Substitutions in a nanobody against a Clostridium DUF1659 protein

The nanobody covers a largely hydrophobic helical face of the Clostridium DUF1659 domain-containing protein, together with a neighboring loop and nearby strand residues. All structures and binding outcomes here are computed, not measured.

Target: MINAIKKSSAVILTYKVGVDKKGEDVFSSQRFSKVNKAATEEEIYNFAKAMENLLAYPLYEVKRAEDFSIVKA

Starting nanobody: QGQLVESGGGLVQPGGSLRLSCADAGDTFSIFPMAWYRQAPGKERELVARIWSLGSTEYADFVKGRFTISRDNAKSTLYLQMNSLKPEDTAMYYCARSEPDDPTPRYWGQGTRVTVSA

Computed backbone of the complex, before any changes:
Amino acid sequence: MINAIKKSSAVILTYKVGVDKKGEDVFSSQRFSKVNKAATEEEIYNFAKAMENLLAYPLYEVKRAEDFSIVKA
Amino acid sequence: QGQLVESGGGLVQPGGSLRLSCADAGDTFSIFPMAWYRQAPGKERELVARIWSLGSTEYADFVKGRFTISRDNAKSTLYLQMNSLKPEDTAMYYCARSEPDDPTPRYWGQGTRVTVSA
């Protein structure tokens, strides 16, 4: 049986931090790598909103990045 | 700045159990990594367990399997369930709080004493 084994999980938050001289949005991102593999998207969203309130920049995007190994059982 | 207040320490026989609590009065408890450290007399303070904001946990080798760190974000409370206690676990136990992506403790409680006496 071929399986995917989750090896790591991380969250990337992207914020709008300003606007440049040409009127284009300027973004910044922050990566959080200590994420329980079983963390739900609701938990991640709630974390992201709490971080938005702490940082006082509007969130633009919340991503979850995961790595898997493909193995044969 | 939040204030960390530990409780639940005490005197217990070898093999016994204790549950330590740490109340955090801070506004944003849910986004901070939290940890338990301990210090026995004459020794350096050492990490016991850490829990990250999104639930990842780490344990020192000497306590893995016997202790469980957890948090209740609704109550802004960190816990350490300590089972199968040994005399070597006798120490002052401290709650610590770190910044979201840096495990280095920024804030410490006053500690709660655990004594495991034969």
């Amino acid at each position: 049986m071929i399986n995917a084994i989750k090896k790591s999980s991380a969250v990337i938050l992207t914020y709008k931090v300003g606007v440049d001289k040409k009127g284009e949005d300027v973004f910044s991102s922050q990566r959080f790598s200590k994420v329980n593999k079983a963390a739900t998207e609701e938990e991640i969203y709630n974390f992201a909103k709490a971080m938005e309130n702490l940082l006082a920049y509007p969130l633009y995007e919340v991503k979850r990045a995961e790595d898997f190994s493909i193995v044969k059982a | 700045q939040g204030q960390l207040v530990e409780s639940g320490g005490g005197l217990v026989q070898p093999g016994g159990s204790l549950r330590l609590s740490c109340a955090d009065a801070g506004d944003t408890f849910s986004i901070f990594p939290m940890a338990w450290y301990r210090q026995a007399p004459g020794k350096e303070r050492e990490l016991v367990a850490r829990i990250w904001s999104l639930g990842s946990t780490e344990y020192a080798d000497f306590v893995k399997g016997r202790f469980t760190i957890s948090r209740d974000n609704a109550k802004s409370t960190l816990y350490l369930q300590m089972n199968s206690l040994k005399p070597e676990d006798t120490a002052m136990y401290y709650c610590a709080r770190s910044e979201p992506d840096d495990p280095t403790p920024r804030y410490w409680g006053q500690g709660t004493r655990v004594t495991v006496s034969a």

Numbering runs sequentially along each chain and follows no antibody scheme. At the start, binder Ile31 in CDR1 lies against the target helix. In CDR2, binder Ser53 and Leu54 meet target Phe47, Leu54 and Gly55 hydrogen-bond to target Asn36, and Trp52, Ser56 and Glu58 surround target Lys34. In CDR3, Pro100 and Asp101 touch target Met51 and Phe32, respectively. Each variant is made from, and compared with, the best design so far, called the baseline.

What does Asp101Ser do in CDR3? Predicted binding stays about the same. The aspartate's contact with target Phe32 gives way to a hydrogen bond between serine and target Gln30, apparently an even trade. The baseline keeps Asp101.

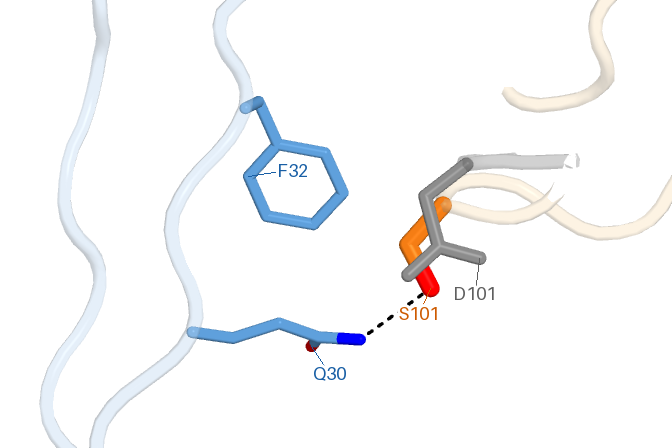
Asp101Ser near target Gln30 and Phe32, with the old side chain gray, the new one orange and target residues blue. Dashes in these pictures mark polar contacts in a single prediction; the text follows the consensus of the predictions, so the two can differ.

How does Ile31Leu/Leu54Tyr fare? It is predicted to weaken binding and is dropped. Binder Ile31 rests on target Phe47, Ala50, Met51 and Leu54, while the binder's own Leu54 sits among target Val11, Val35, Ile44 and Phe47. Tyrosine may be too large for that pocket, but the variant has no reliable pose, and either substitution could be responsible.

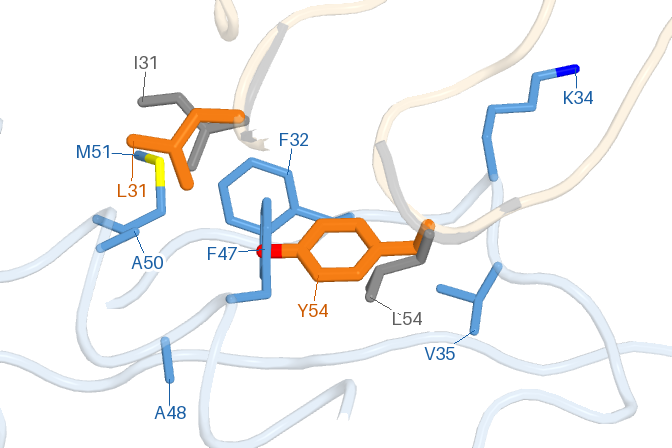
Ile31Leu/Leu54Tyr laid onto the earlier pose, near target Val35, Phe47 and Met51.

What follows from Leu54Ser/Pro100Val? The modelled interaction gets weaker, and the baseline stands. No dependable pose emerges. A small polar serine would plausibly leave the leucine's pocket underfilled, though replacing the proline beside target Met51 may also matter.

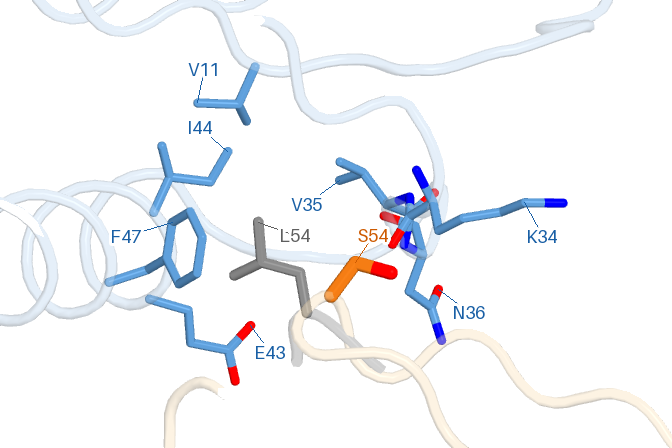
Leu54Ser laid onto the earlier pose, among target Val11, Val35, Ile44 and Phe47.

What happens when Gly55Tyr adds a side chain to CDR2? The variant is predicted to bind more tightly and becomes the baseline. The backbone hydrogen bond to target Asn36 survives, and the ring now lies against target Asn36 and Glu43. This added packing probably explains the gain. Elsewhere, binder Ser56 picks up target Val35, while binder Asp101 leaves target Phe32.

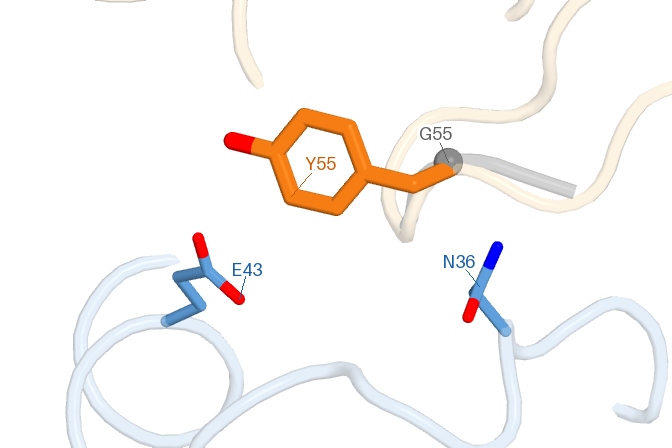
Gly55Tyr beside target Asn36 and Glu43.

What is the effect of Trp52Lys? It is computed to be strongly unfavorable and is discarded. The tryptophan lies against target Lys34, whereas the variant cannot be placed with confidence. Lysine likely costs the aromatic surface and brings like charges together.

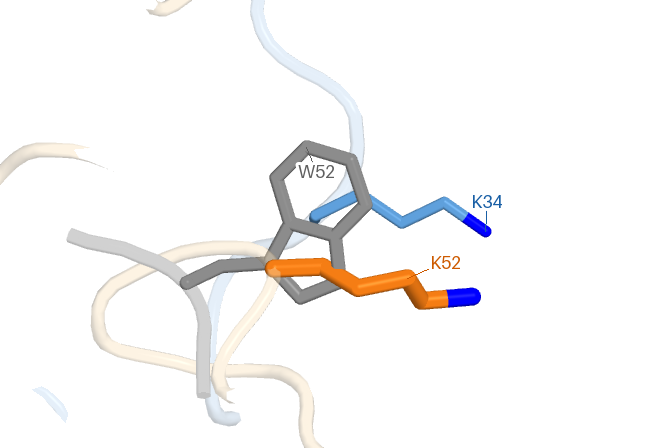
Trp52Lys laid onto the earlier pose, beside target Lys34.

Does the isomer swap Leu54Ile matter? It is predicted to weaken binding, so leucine stays. Isoleucine keeps the backbone hydrogen bond with target Asn36 and still touches target Val11, Val35 and Phe47, but loses Ile44. Branching closer to the backbone seems to fit this pocket less well, despite similar hydrophobicity.

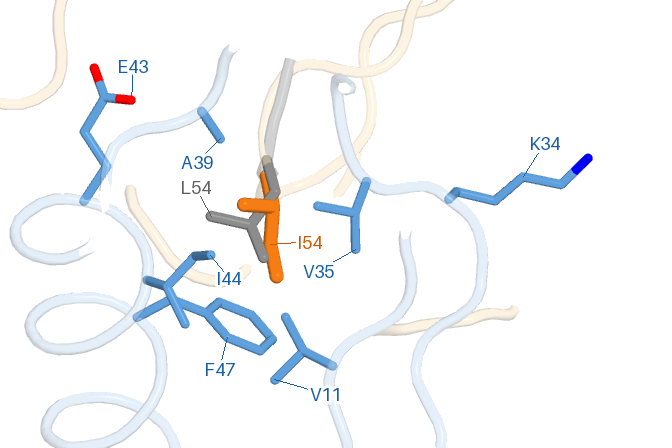
Leu54Ile among target Val11, Val35, Ile44 and Phe47.

How does Tyr55Gly/Pro100Leu compare? The modelled interaction gets much weaker, and neither substitution is kept. Glycine removes the ring that covered target Asn36 and Glu43, a likely cost. With no trustworthy pose, the part played by leucine in place of the proline on target Met51 is unclear.

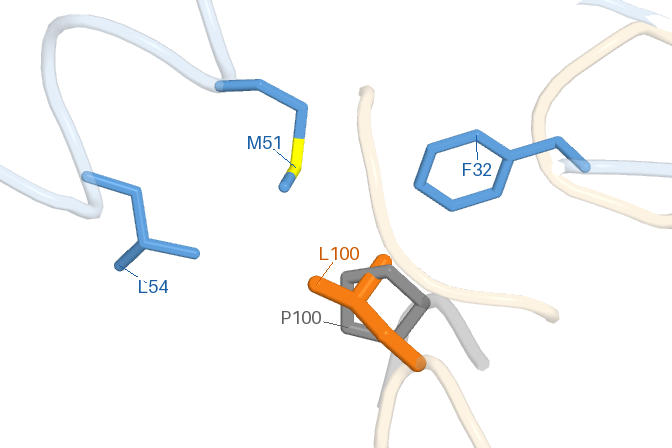
Pro100Leu near target Phe32, Met51 and Leu54.

What about Trp52Tyr/Leu54Lys? This variant is predicted to bind far more weakly and is set aside. Its pose is uncertain. Tyrosine still offers a ring to target Lys34, while lysine would bring a charge to the leucine's hydrophobic pocket. That makes lysine the likelier cause, although the pair alone cannot establish it.

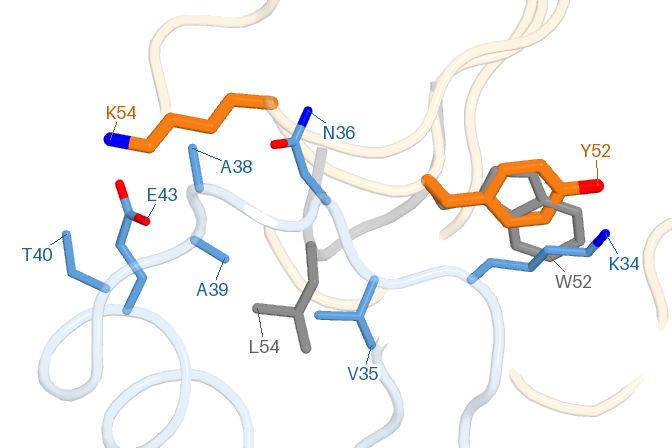
Trp52Tyr/Leu54Lys laid onto the earlier pose, near target Lys34, Val35, Asn36 and Glu43.

How does CDR2 respond to Ser53Pro? The substitution is predicted to strengthen binding and joins Tyr55 in the baseline. Both residues touch target Phe47, so the contacts alone do not explain the gain. Proline may offer a better nonpolar surface or stiffen the loop in a suitable shape.

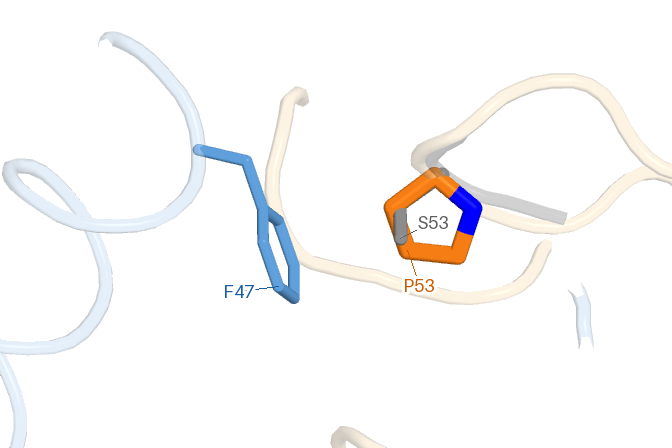
Ser53Pro against target Phe47.

Where does Pro53Gly/Tyr55Gln lead? It is computed to be highly unfavorable, leaving the baseline unchanged. Glycine hardly reaches target Phe47, and glutamine retains the backbone hydrogen bond to target Asn36 without the packing on Asn36 and Glu43. New contacts from binder Pro100 to target Leu54 and binder Asp101 to target Gln30 evidently fail to compensate.

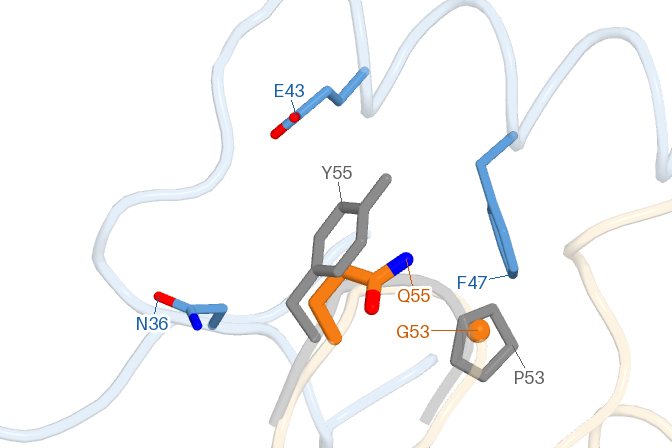
Pro53Gly/Tyr55Gln with target Asn36, Glu43 and Phe47.

What does Trp52Tyr do alone? The modelled interaction is essentially unchanged, and tryptophan remains. Tyrosine takes over the contact with target Lys34, suggesting that a smaller ring suffices. This also points to Leu54Lys as the main problem in the earlier pair, although the baseline has since changed.

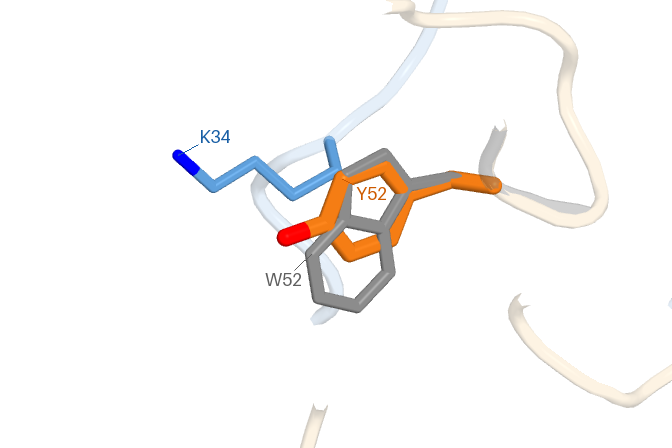
Trp52Tyr beside target Lys34.

What comes of Tyr55Leu/Ser56Arg? The pair is predicted to weaken binding greatly and is not kept. No reliable pose shows why. Leucine may cover target Asn36 and Glu43 less well than tyrosine, and arginine may be repelled by target Lys34, which the serine touched along with Val35.

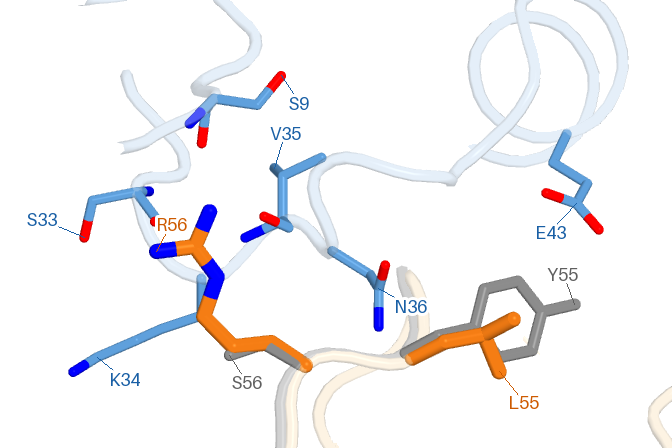
Tyr55Leu/Ser56Arg laid onto the earlier pose, near target Lys34, Val35, Asn36 and Glu43.

How does the bulk of Ser56Trp affect things? Predicted binding is about level, so serine stays. Tryptophan meets the same target residues, Lys34 and Val35. There appears to be room for a large ring here, but size alone brings no clear benefit.

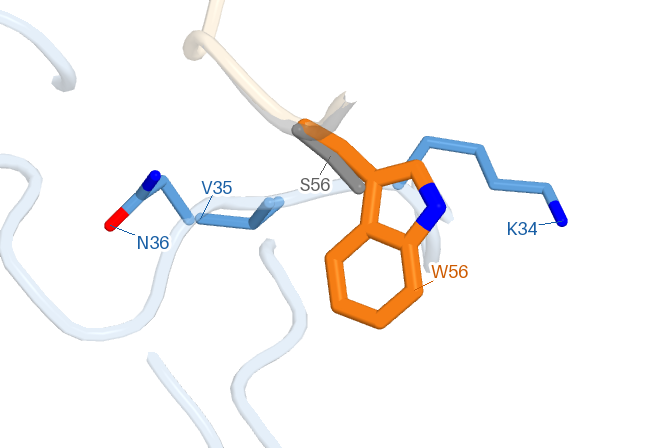
Ser56Trp along target Lys34, Val35 and Asn36.

What does Tyr55Gly/Thr57Ile produce? The variant is predicted to bind more weakly and is dropped. Binder position 57 has no steady target contact with either side chain. Glycine keeps the backbone hydrogen bond but loses the packing on target Asn36 and Glu43, and binder Ser56 loses target Val35, making position 55 the likelier source of the cost.

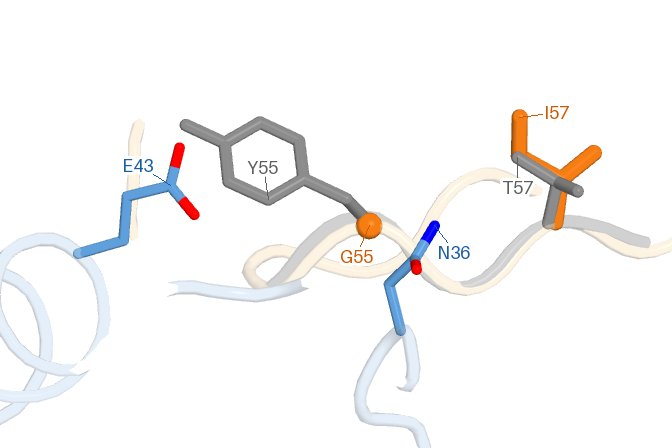
Tyr55Gly/Thr57Ile with target Asn36 and Glu43.

And Tyr55Arg/Pro100Leu? It is computed to be roughly neutral, and the baseline holds. Arginine preserves the contacts with target Asn36 and forms a salt bridge with target Glu43, while leucine touches target Met51 as proline did. The salt bridge from binder Glu58 to target Lys34 disappears, so gains and losses may cancel.

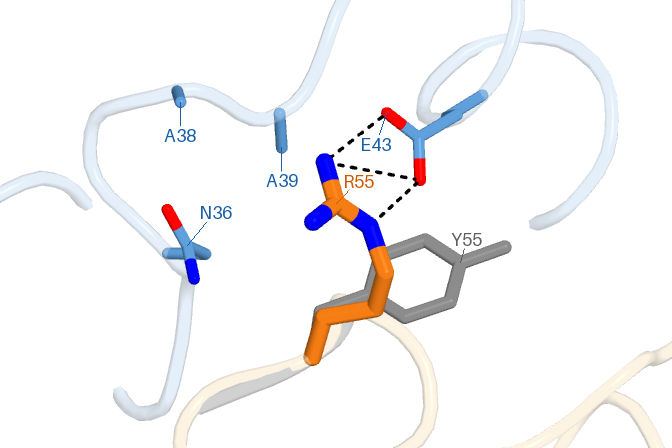
Tyr55Arg near target Asn36, Ala38, Ala39 and Glu43.

What changes with Trp52Phe? The predicted strength of binding barely moves, and Trp52 is retained. Phenylalanine also rests against target Lys34. Since it has no polar group, the ring surface is probably what this contact needs.

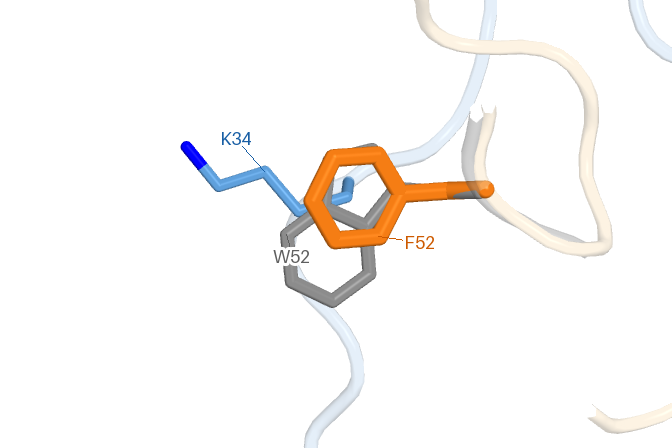
Trp52Phe beside target Lys34.

How does Ile31Tyr in CDR1 turn out? The modelled interaction gets weaker, so isoleucine stays. Tyrosine still touches target Ala50, Met51 and Leu54 but loses Phe47. A compact branched side chain seems to suit this helical face better than a long, flat one.

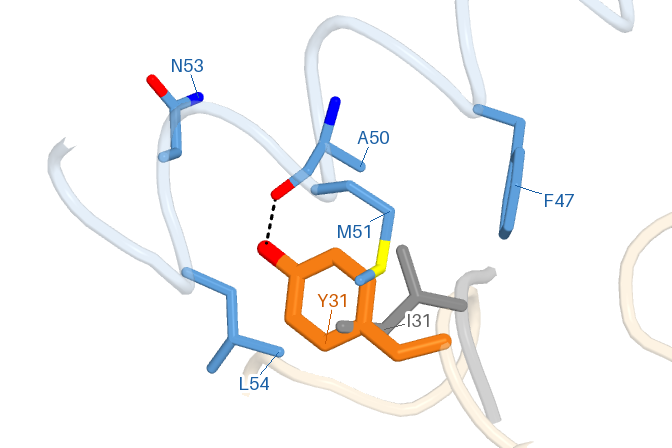
Ile31Tyr near target Phe47, Ala50, Met51 and Leu54.

What is the result of Ser56Tyr/Pro100Tyr? The pair is predicted to strengthen binding and enters the baseline. Tyr56 keeps the serine's partners, target Lys34 and Val35. Tyr100 gives up target Met51 to lie against target Phe32, Ser33 and Phe47, and it hydrogen-bonds to the Ser33 backbone. Those new contacts are a plausible explanation, but neither substitution is tested alone, so the credit belongs to the pair.

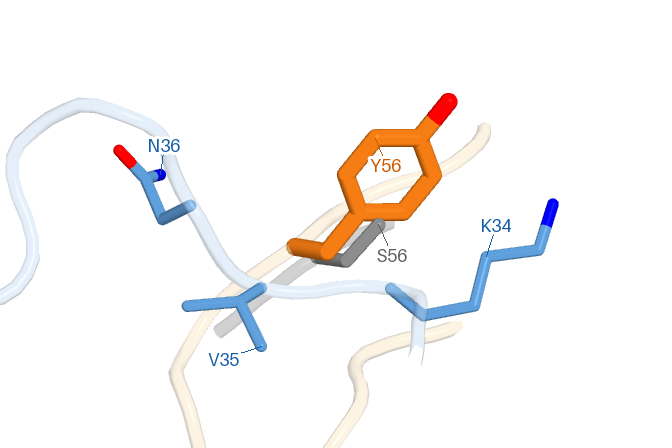
Ser56Tyr along target Lys34, Val35 and Asn36.

With these tyrosines present, what does Tyr55Gly do? It is computed to be unfavorable, and Tyr55 stays. The backbone hydrogen bond to target Asn36 persists, but the packing on target Asn36 and Glu43 goes. This isolated reversal supports a contribution from the side chain itself.

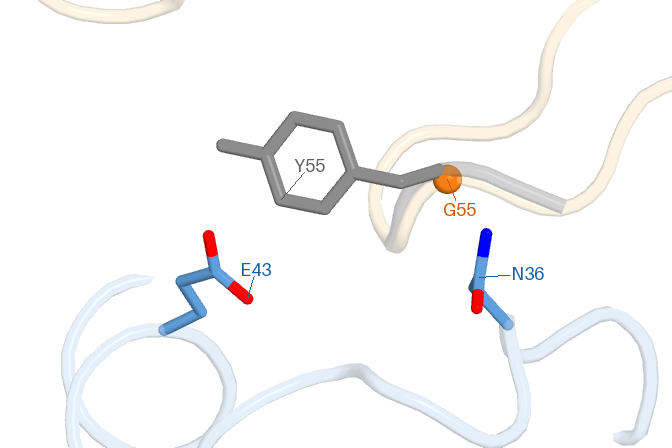
Tyr55Gly beside target Asn36 and Glu43.

The best design overall carries Ser53Pro/Gly55Tyr/Ser56Tyr/Pro100Tyr. It is predicted to bind far more tightly than the starting nanobody, with moderate confidence in its modelled interface.

Final nanobody: QGQLVESGGGLVQPGGSLRLSCADAGDTFSIFPMAWYRQAPGKERELVARIWPLYYTEYADFVKGRFTISRDNAKSTLYLQMNSLKPEDTAMYYCARSEYDDPTPRYWGQGTRVTVSA

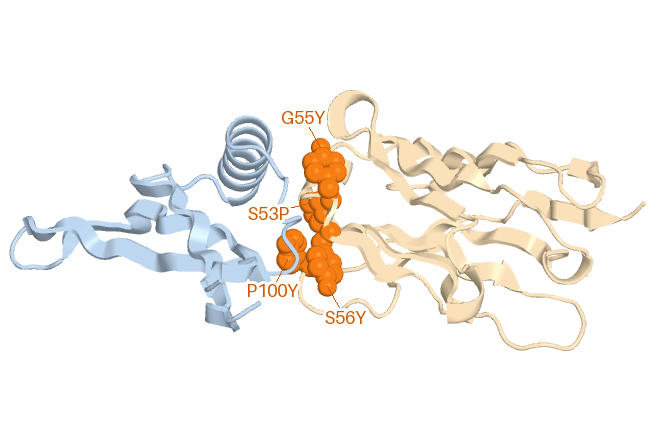
The final complex, with the target pale blue, the binder pale orange and side chains that differ from the start as orange spheres.

Against this target, the predictions favor an interface centered on CDR2, with closely fitting nonpolar side chains around target Phe47. These are binder Ile31 on the helix, Pro53 beside it, and Leu54 reaching target Ile44 while its backbone bonds to target Asn36. Binder position 55 does best with a side chain spanning target Asn36 and Glu43, such as tyrosine or possibly arginine. Target Lys34 is suited by an aromatic ring at binder position 52, where tryptophan, tyrosine and phenylalanine serve about equally, with binder Glu58 supplying a salt bridge. Tyrosines at binder positions 56 and 100 are favored together, the latter reaching target Phe32, Ser33 and Phe47.

On the binder, the predictions argue against lysine at 52, glycine at 55, tyrosine at 31 and even isoleucine at 54. Less directly, the paired substitutions caution against polar, charged or bulky replacements at 54, glycine at 53 and arginine at 56.